The target is a MoaD/ThiS family protein from the TACK group of archaea, possibly one domain of a longer protein. The binder, an antibody Fv, meets it across several strands and their neighboring loops. Structures and outcomes here are all computed rather than measured, so read every effect on binding as a prediction.

Target sequence: MICVDVRIIGLRRVSEKELYKICVESYNTVSDVIKIIESKLGYRFNLDEIMIVCNDKQVYVEETLPSSCENLVIFPLALGG

Starting antibody: VH: EVKLVESEGGLVQPGSSMKFSCTASGFSISNDWMAWVRQVPGKGLEWVANINPKGSSTDYLDSLKSRFIISRDNAKNILYLQMSSLKSEDTATYYCARSLGGIIFSYWGQGTTLTVSS VL: DIVMTQSQKFMSTSVGDRVSVTCKASQNIDIYLAWYQQKPGQSPKALIYSASYRASGVPDRFTGSGSGTDFTLTINNVQSEDLAYFCQQPSRKSYTFGGGTKLEIK

Predicted complex (target, then binder):
Amino acid sequence: MICVDVRIIGLRRVSEKELYKICVESYNTVSDVIKIIESKLGYRFNLDEIMIVCNDKQVYVEETLPSSCENLVIFPLALGG
Amino acid sequence: EVKLVESEGGLVQPGSSMKFSCTASGFSISNDWMAWVRQVPGKGLEWVANINPKGSSTDYLDSLKSRFIISRDNAKNILYLQMSSLKSEDTATYYCARSLGGIIFSYWGQGTTLTVSS
Amino acid sequence: DIVMTQSQKFMSTSVGDRVSVTCKASQNIDIYLAWYQQKPGQSPKALIYSASYRASGVPDRFTGSGSGTDFTLTINNVQSEDLAYFCQQPSRKSYTFGGGTKLEIK
Repeated sequence: MICVDVRIIGLRRVSEKELYKICVESYNTVSDVIKIIESKLGYRFNLDEIMIVCNDKQVYVEETLPSSCENLVIFPLALGG
Repeated sequence: EVKLVESEGGLVQPGSSMKFSCTASGFSISNDWMAWVRQVPGKGLEWVANINPKGSSTDYLDSLKSRFIISRDNAKNILYLQMSSLKSEDTATYYCARSLGGIIFSYWGQGTTLTVSS
Repeated sequence: DIVMTQSQKFMSTSVGDRVSVTCKASQNIDIYLAWYQQKPGQSPKALIYSASYRASGVPDRFTGSGSGTDFTLTINNVQSEDLAYFCQQPSRKSYTFGGGTKLEIK
């Protein structure tokens, strides 16, 4: 079981100080973590409008969550292009 | 140790062409957006170009689009910048960078200096 | 292009001081601002993403704040190697940088 602290930056409905501790199995993907966060927020991310960063390195939704990833940050990319 | 090392710069005349390479060691660039950023004496920092992990999507500072080509060779772990029709205003220190989304420059190379002067 | 203005090109300070570096965007960029540090003879180093998030390994004496058009990098306990700071907007194409602020350490 791998646990990661998730922060969301730049979403108006969520304080950027709010941390979400998400625990998944070692075979779970970044997408699985994103889906859990979406469920907790009642909100669907547009994946074209965010980037997902693990310890200063960009990760993608299809990747298995790295076991070394202690902090996962969701950054919005743009205000509209 | 993670490193990005740009090829040797130089002094060239206006109208010349030049190609920089950036060799990564200690990590693979295959999954990273990469970018070139230049530091112009007296004017500061300026984004030049970015390229996605696969090399299928590139973008450029509009004024450079017709003269500069970013490319990558993931098997060799090298990023490139081909520059043509060089002008005096292209005089700068050029940095390759590992990037977040191509737009935030999370890790920078050591830099290489191009001087374009008659 | 969005113009990023760092109105103070040089700031005098002393080791141990608290200093605030400001950056102003020509239009609203929400929280989409990054800060970089550059020491003499070195390449820039990322400090802050998205106005306030510290990059990995950056000490908590660096604090970013602001949104919209007005942004501040606060540096507590200034050290002799803290020299030049640049803001950058990654929100709109050209992803423009400020002109930089150099600390002059007494």

Numbering is sequential along each chain, not by an antibody scheme. Initially, the heavy chain lies against target Val53, Lys57 and Gln58, while the light chain reaches Asp56, Glu16 and a largely nonpolar patch including Ile9, Val73, Phe75 and Pro76. Each candidate is built on and compared with the working design, the best so far.

## Light-chain 90, 91 and 92

What do light-chain P90A, S91G and R92I do together in CDR-L3? The calculation disfavors them. Pro90 has no steady contact, while Ser91 and Arg92 only graze the target's tail, between Ala78 and Gly81. The candidate has no reliably modeled binding position. Trading away proline and adding glycine may loosen the loop, but no single substitution can be blamed.

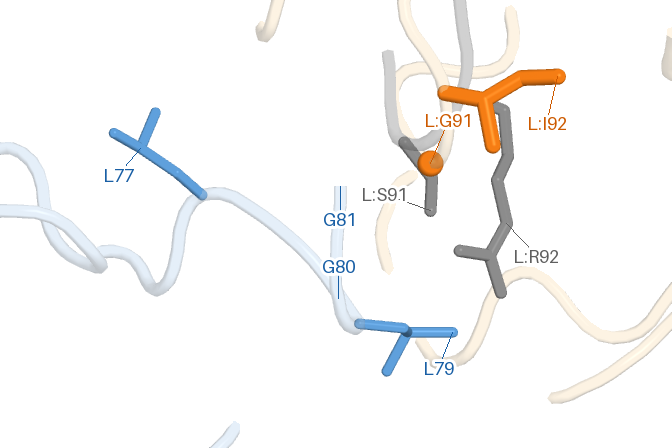
Light-chain S91G and R92I are overlaid on the earlier pose near target Leu77 and Leu79 to Gly81, with old side chains gray, new ones orange and target residues blue. Each close-up shows one of several predicted models, with close polar atoms joined by dashes; the description keeps to bonds found in a majority of the models.

## Heavy-chain 100

How does heavy-chain L100P fare in CDR-H3? It is disfavored by the calculation. Leu100 rests against target Val53 and Lys57, and with proline the model finds no dependable arrangement. Proline has less reach and restricts the backbone, either of which could spoil this nonpolar fit.

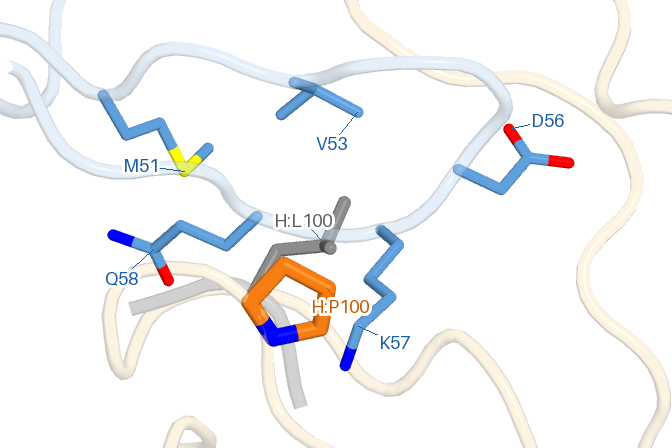
Heavy-chain L100P is overlaid on the earlier pose near target Met51, Val53 and Asp56 to Gln58.

## Light-chain 49

What follows from light-chain Y49L, in the framework? The calculation disfavors it. Tyr49 lies against target Asp56 and Phe75, whereas the leucine candidate cannot be placed with confidence. An aromatic ring with a polar tip probably suits these mixed neighbors better than a purely aliphatic side chain.

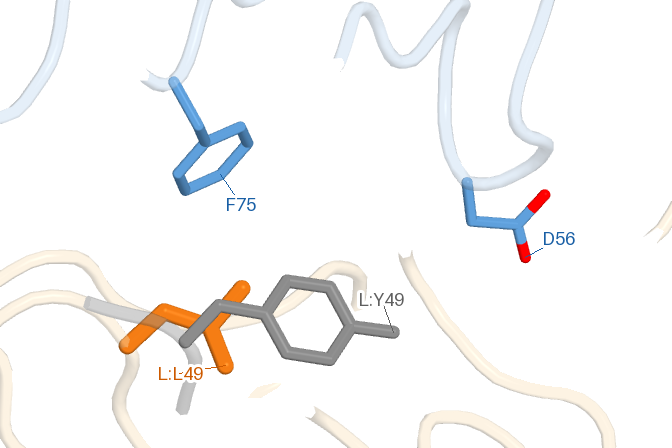
Light-chain Y49L is shown with target Asp56 and Phe75.

## Heavy-chain 101

How does the calculation treat heavy-chain G101K, in CDR-H3? It favors the substitution, and this candidate becomes the working design. Gly101 makes a backbone hydrogen bond to target Gln58; lysine gives that up and only brushes target Met51 and Leu77.

The gains lie elsewhere. Heavy-chain Arg98 now hydrogen-bonds to the backbone of target Asp56 and rests on Lys57, and heavy-chain Leu100 reaches Asp56. Meanwhile, light-chain Ile31 leaves target Gly10, and light-chain Ser52 loses its hydrogen bond to target Glu16. Replacing a flexible glycine may help by reseating the loop.

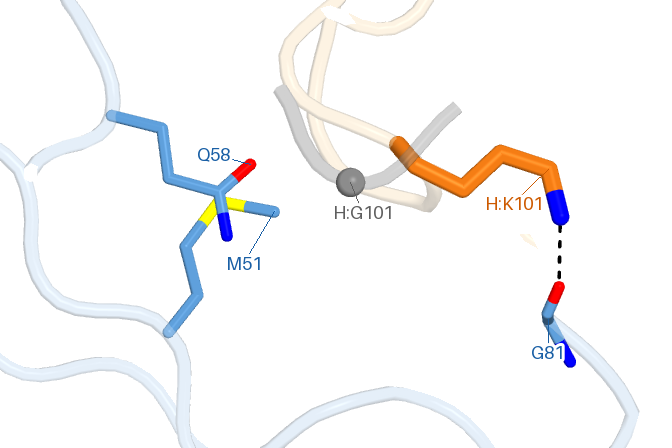
Heavy-chain G101K is shown with target Met51, Gln58 and Gly81.

## Heavy-chain 28

What effect does heavy-chain S28A have in CDR-H1? The calculation rates it about equally, so serine stays. Both residues merely skim target Lys57, suggesting that the hydroxyl contributes little.

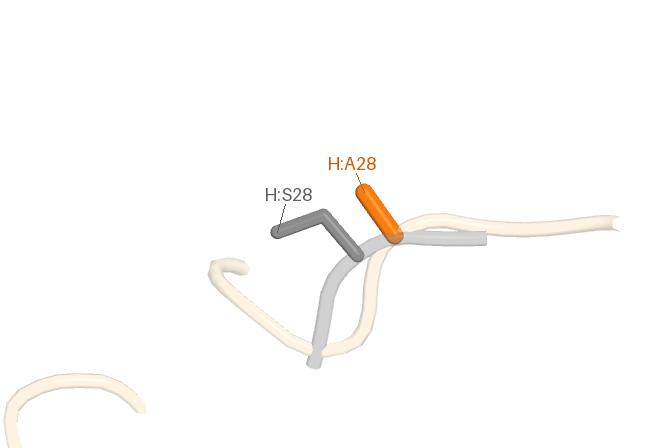
Heavy-chain S28A is shown with no target residue near enough to draw.

## Heavy-chain 102

What comes of heavy-chain G102R, in CDR-H3? This candidate is strongly disfavored by the calculation. Gly102 makes only slight contact with target Ala78, and arginine leaves the complex without a trustworthy placement. A long, charged side chain may not fit beside this nonpolar stretch, or the loop may need a backbone shape that glycine allows.

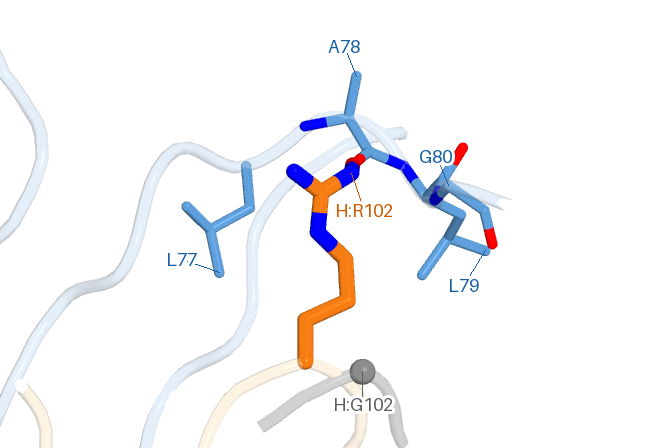
Heavy-chain G102R is shown with target Leu77 to Gly80.

## Heavy-chain 32

How is heavy-chain D32H, in CDR-H1, received? The calculation disfavors it by a wide margin. Asp32 sits against target Lys57 and forms a salt bridge with it; with histidine, the binding position is uncertain. Histidine is bulkier and lacks the negative charge, so it plausibly makes a poor neighbor for the lysine.

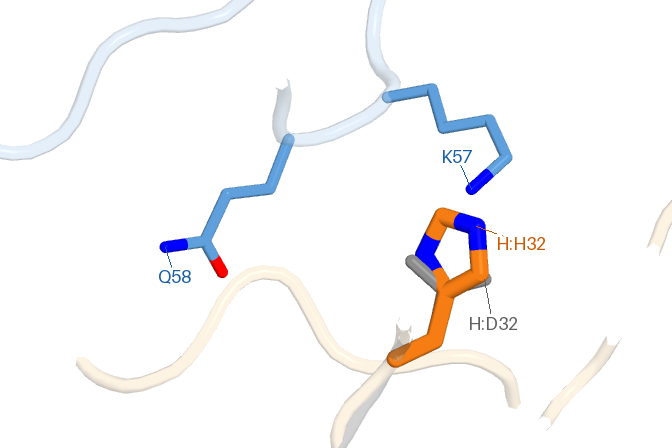
Heavy-chain D32H is overlaid on the earlier pose near target Lys57 and Gln58.

## Light-chain 55

Where does light-chain A55H, in CDR-L2, stand? It is heavily disfavored by the calculation. Ala55 lies at the edge of contact with target Asp56, and the histidine candidate settles into no reliable arrangement. The ring may crowd the antibody residues gathered around that aspartate.

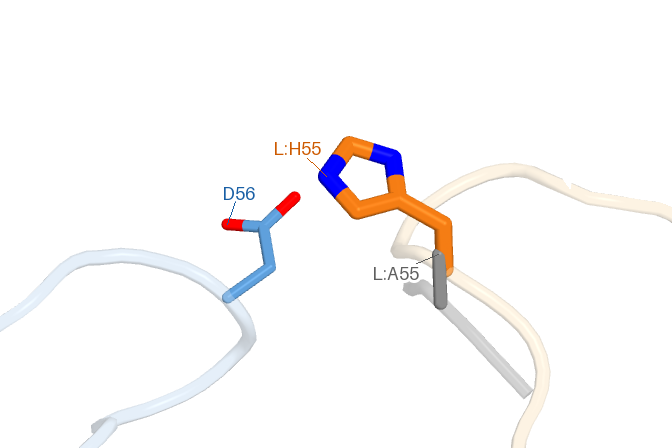
Light-chain A55H is shown with target Asp56.

## Heavy-chain 30 and 98, light-chain 94

What happens when heavy-chain S30K and R98Y accompany light-chain S94T? The combination is favored by the calculation, and all three enter the working design. Heavy-chain position 30 in CDR-H1 and light-chain position 94 in CDR-L3 have no lasting target contact before or after. In CDR-H3, Tyr98 rests on target Lys57 as arginine does, but its hydrogen bond goes to the backbone of Gln58 instead of Asp56.

Heavy-chain Phe27 gains contact with target Lys57, heavy-chain Ser106 meets target Asp56, and heavy-chain Tyr107 hydrogen-bonds to the backbone of target Asn55. The heavy-chain Asp32 salt bridge disappears. Aromatic rings around the target lysine may compensate, though this candidate alone cannot assign the credit.

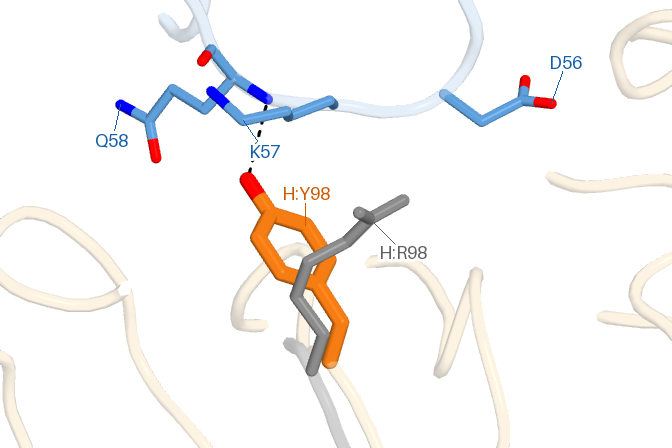
Heavy-chain R98Y is shown with target Asp56, Lys57 and Gln58.

## Heavy-chain 98

What does the reversal, heavy-chain Y98R, do by itself? The calculation disfavors it, so tyrosine stays. Arginine keeps the contact with target Lys57 and moves the hydrogen bond from the Gln58 backbone back to that of Asp56. Heavy-chain Asp32 regains its salt bridge, but heavy-chain Tyr107 loses its hold on target Asn55 and Asp56.

This isolates a predicted benefit of Tyr98. A neutral ring may suit the target lysine better than another positive charge does, even at the cost of a salt bridge.

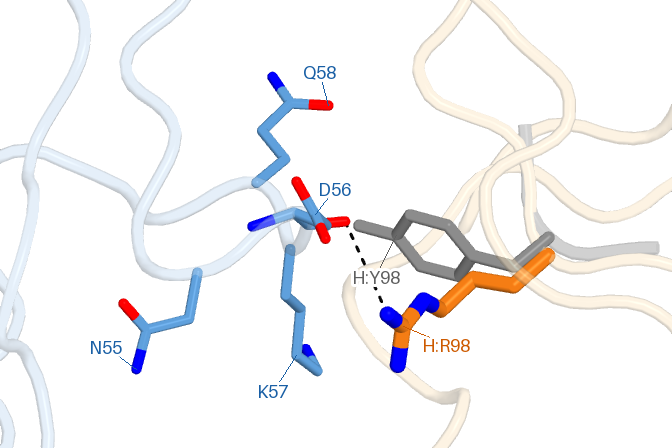
Heavy-chain Y98R is shown with target Asn55 to Gln58.

## Heavy-chain 106

What is the result of heavy-chain S106Y, in CDR-H3? It is sharply disfavored by the calculation. Ser106 nestles against target Asp56 and hydrogen-bonds to its backbone, while tyrosine yields no convincing placement. Both carry a hydroxyl, but tyrosine holds it much farther out, on a ring that probably lacks room here.

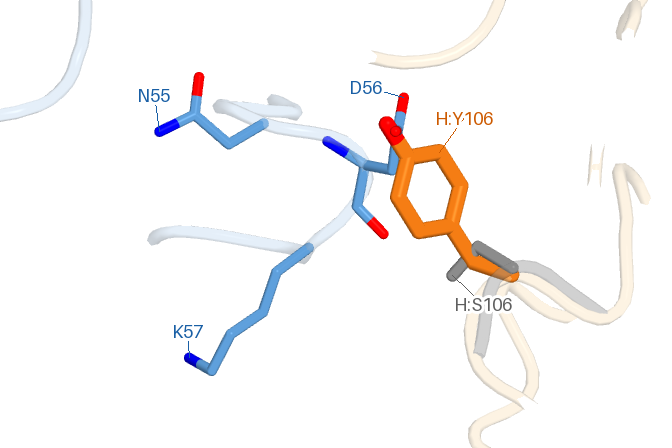
Heavy-chain S106Y is overlaid on the earlier pose near target Asn55, Asp56 and Lys57.

## Heavy-chain 52, 98 and 101

How do heavy-chain N52D, Y98R and K101P fare together? The calculation strongly disfavors the set. Position 52, in CDR-H2, has no steady contact either way. Arg98 again bonds to the backbone of target Asp56 in place of Gln58, and Pro101 presses on target Met51, which lysine only grazes.

The heavy-chain Asp32 salt bridge returns, but heavy-chain Phe27, Asn31 and Ser106 lose their packing against target Lys57, Tyr60 and Asp56, respectively. Y98R is already unfavorable alone; the shares of the other substitutions cannot be separated.

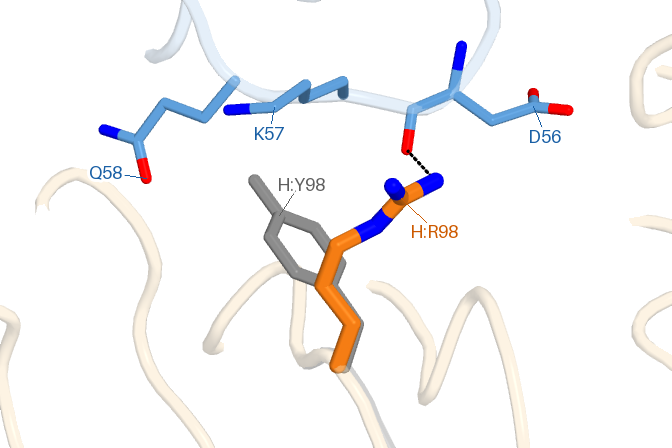
Heavy-chain Y98R is shown with target Asp56, Lys57 and Gln58.

## Heavy-chain 104

What does heavy-chain I104G bring to CDR-H3? Favored by the calculation, it joins the working design. Neither residue keeps steady contact with the target. However, heavy-chain Ile103 gains packing against target Leu77, and light-chain Tyr32 against target Pro76, while light-chain Tyr49 loses a hydrogen bond to target Asp56. The effect seems indirect: less bulk and a freer backbone may let nearby side chains settle onto the nonpolar surface.

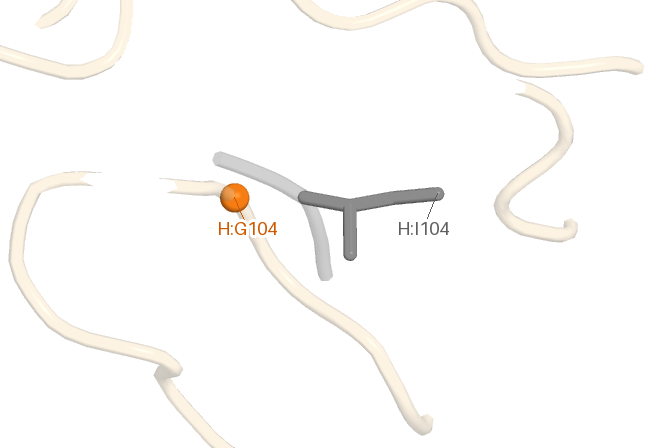
Heavy-chain I104G is shown with no target residue near enough to draw.

## Heavy-chain 101, light-chain 32 and 50

What comes of combining heavy-chain K101W with light-chain Y32W and S50I? The calculation disfavors them heavily. Heavy-chain Trp101 brushes target Met51 but lacks lysine's faint contact with Leu77. In CDR-L1, Trp32 keeps tyrosine's contacts with target Pro76 and Ala78 but loses Leu77. In CDR-L2, Ile50 adds target Ile9 to serine's contact with Phe75.

Heavy-chain Ile103 also leaves target Leu77, heavy-chain Tyr107 leaves target Lys57, and light-chain Tyr49 leaves target Phe75. The combined bulk may push these neighbors away, though no substitution is isolated.

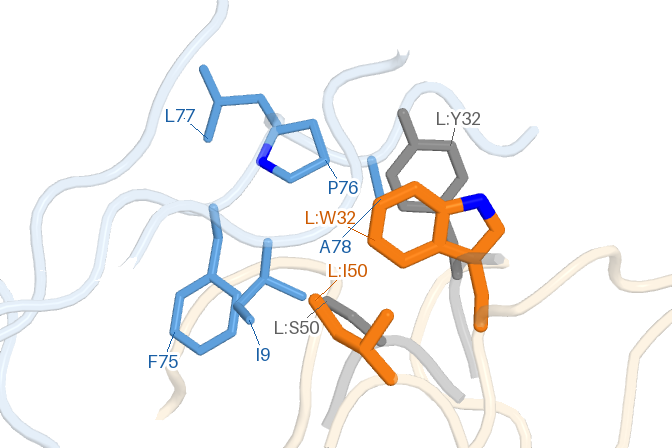
Light-chain Y32W and S50I are shown with target Ile9 and Phe75 to Ala78.

## Light-chain 55 with leucine

How does light-chain A55L compare? It is disfavored by the calculation. Like alanine, leucine makes only marginal contact with target Asp56, but heavy-chain Leu100 no longer rests on that aspartate, and light-chain Ser56 loses its backbone hydrogen bond to it. Taken with the histidine result, this suggests that the position needs a small side chain.

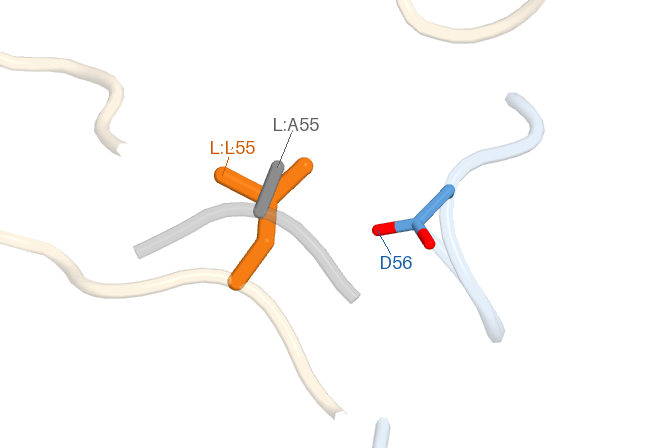
Light-chain A55L is shown with target Asp56.

## Light-chain 32

What does light-chain Y32L do? The calculation disfavors this substitution. Tyr32 spans target Pro76, Leu77 and Ala78, whereas leucine keeps only Ala78. Tyrosine's flat ring appears to match this stretch particularly well, since the earlier tryptophan candidate also covers less of it.

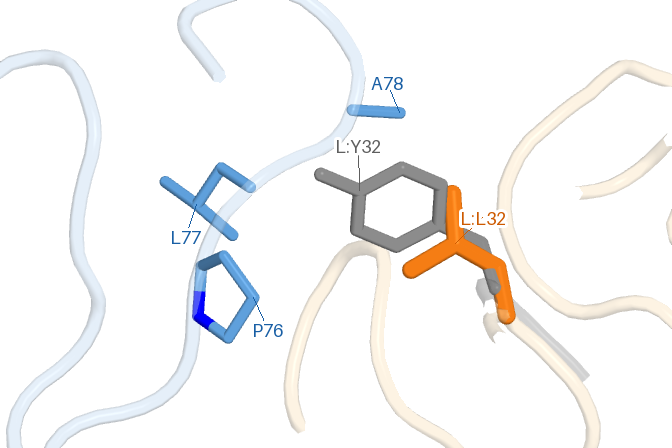
Light-chain Y32L is shown with target Pro76, Leu77 and Ala78.

## Light-chain 56

What is the effect of light-chain S56A, in CDR-L2? It is neither favored nor disfavored by the calculation, and serine is retained. The hydrogen bond to target Asp56 comes from the antibody backbone, so it survives removal of the hydroxyl.

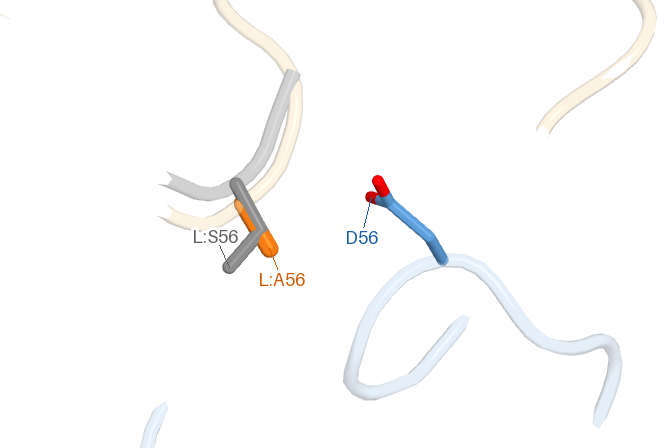
Light-chain S56A is shown with target Asp56.

## The resulting design

The best design overall is the I104G candidate, carrying heavy-chain S30K, R98Y, G101K and I104G with light-chain S94T. The calculation strongly favors it over the start and models its interface with confidence.

Final antibody: VH: EVKLVESEGGLVQPGSSMKFSCTASGFSIKNDWMAWVRQVPGKGLEWVANINPKGSSTDYLDSLKSRFIISRDNAKNILYLQMSSLKSEDTATYYCAYSLKGIGFSYWGQGTTLTVSS VL: DIVMTQSQKFMSTSVGDRVSVTCKASQNIDIYLAWYQQKPGQSPKALIYSASYRASGVPDRFTGSGSGTDFTLTINNVQSEDLAYFCQQPSRKTYTFGGGTKLEIK

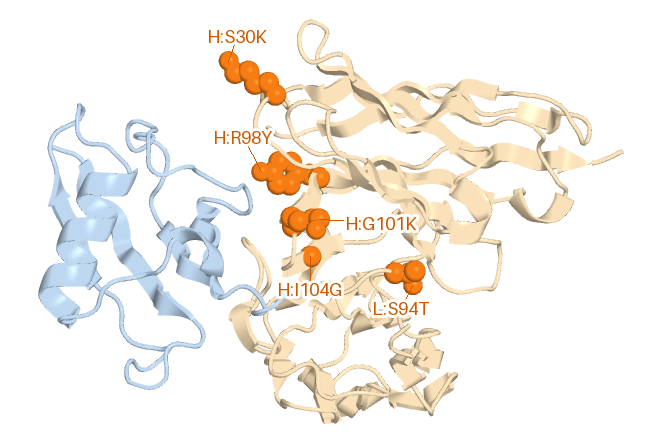
The whole final complex has the target in pale blue, the antibody in pale orange and side chains that differ from the start as orange spheres.

## What this target wants

The predictions favor a close fit around the target loop from Asn55 to Gln58. Heavy-chain Tyr98, Ser106 and Tyr107 hydrogen-bond to its backbone, heavy-chain Phe27, Tyr98 and Tyr107 gather around target Lys57, and heavy-chain Leu100 stretches from this loop to target Met51 and Val53. Preferred here are tyrosine at heavy-chain 98, leucine at 100, and small residues at heavy-chain 106 and light-chain 55. Light-chain 56 binds through its backbone and accepts serine or alanine.

On the nonpolar patch, the predictions favor tyrosine at light-chain 32 and 49, covering target Phe75 to Ala78 alongside heavy-chain Ile103. Light-chain Tyr53 extends the cover to target Arg7, Ile9 and Val73, and light-chain Ser52 again bonds to target Glu16, though neither position is varied. In CDR-H3, lysine is preferred to glycine at 101, and glycine does best at 102 and 104.

The predictions argue against proline at heavy-chain 100, arginine at 98 or 102, histidine at 32, leucine in place of light-chain Tyr32 or Tyr49, and extra bulk beside target Asp56. They also favor aromatic packing and backbone hydrogen bonds around target Lys57 over restoring its salt bridge at their expense.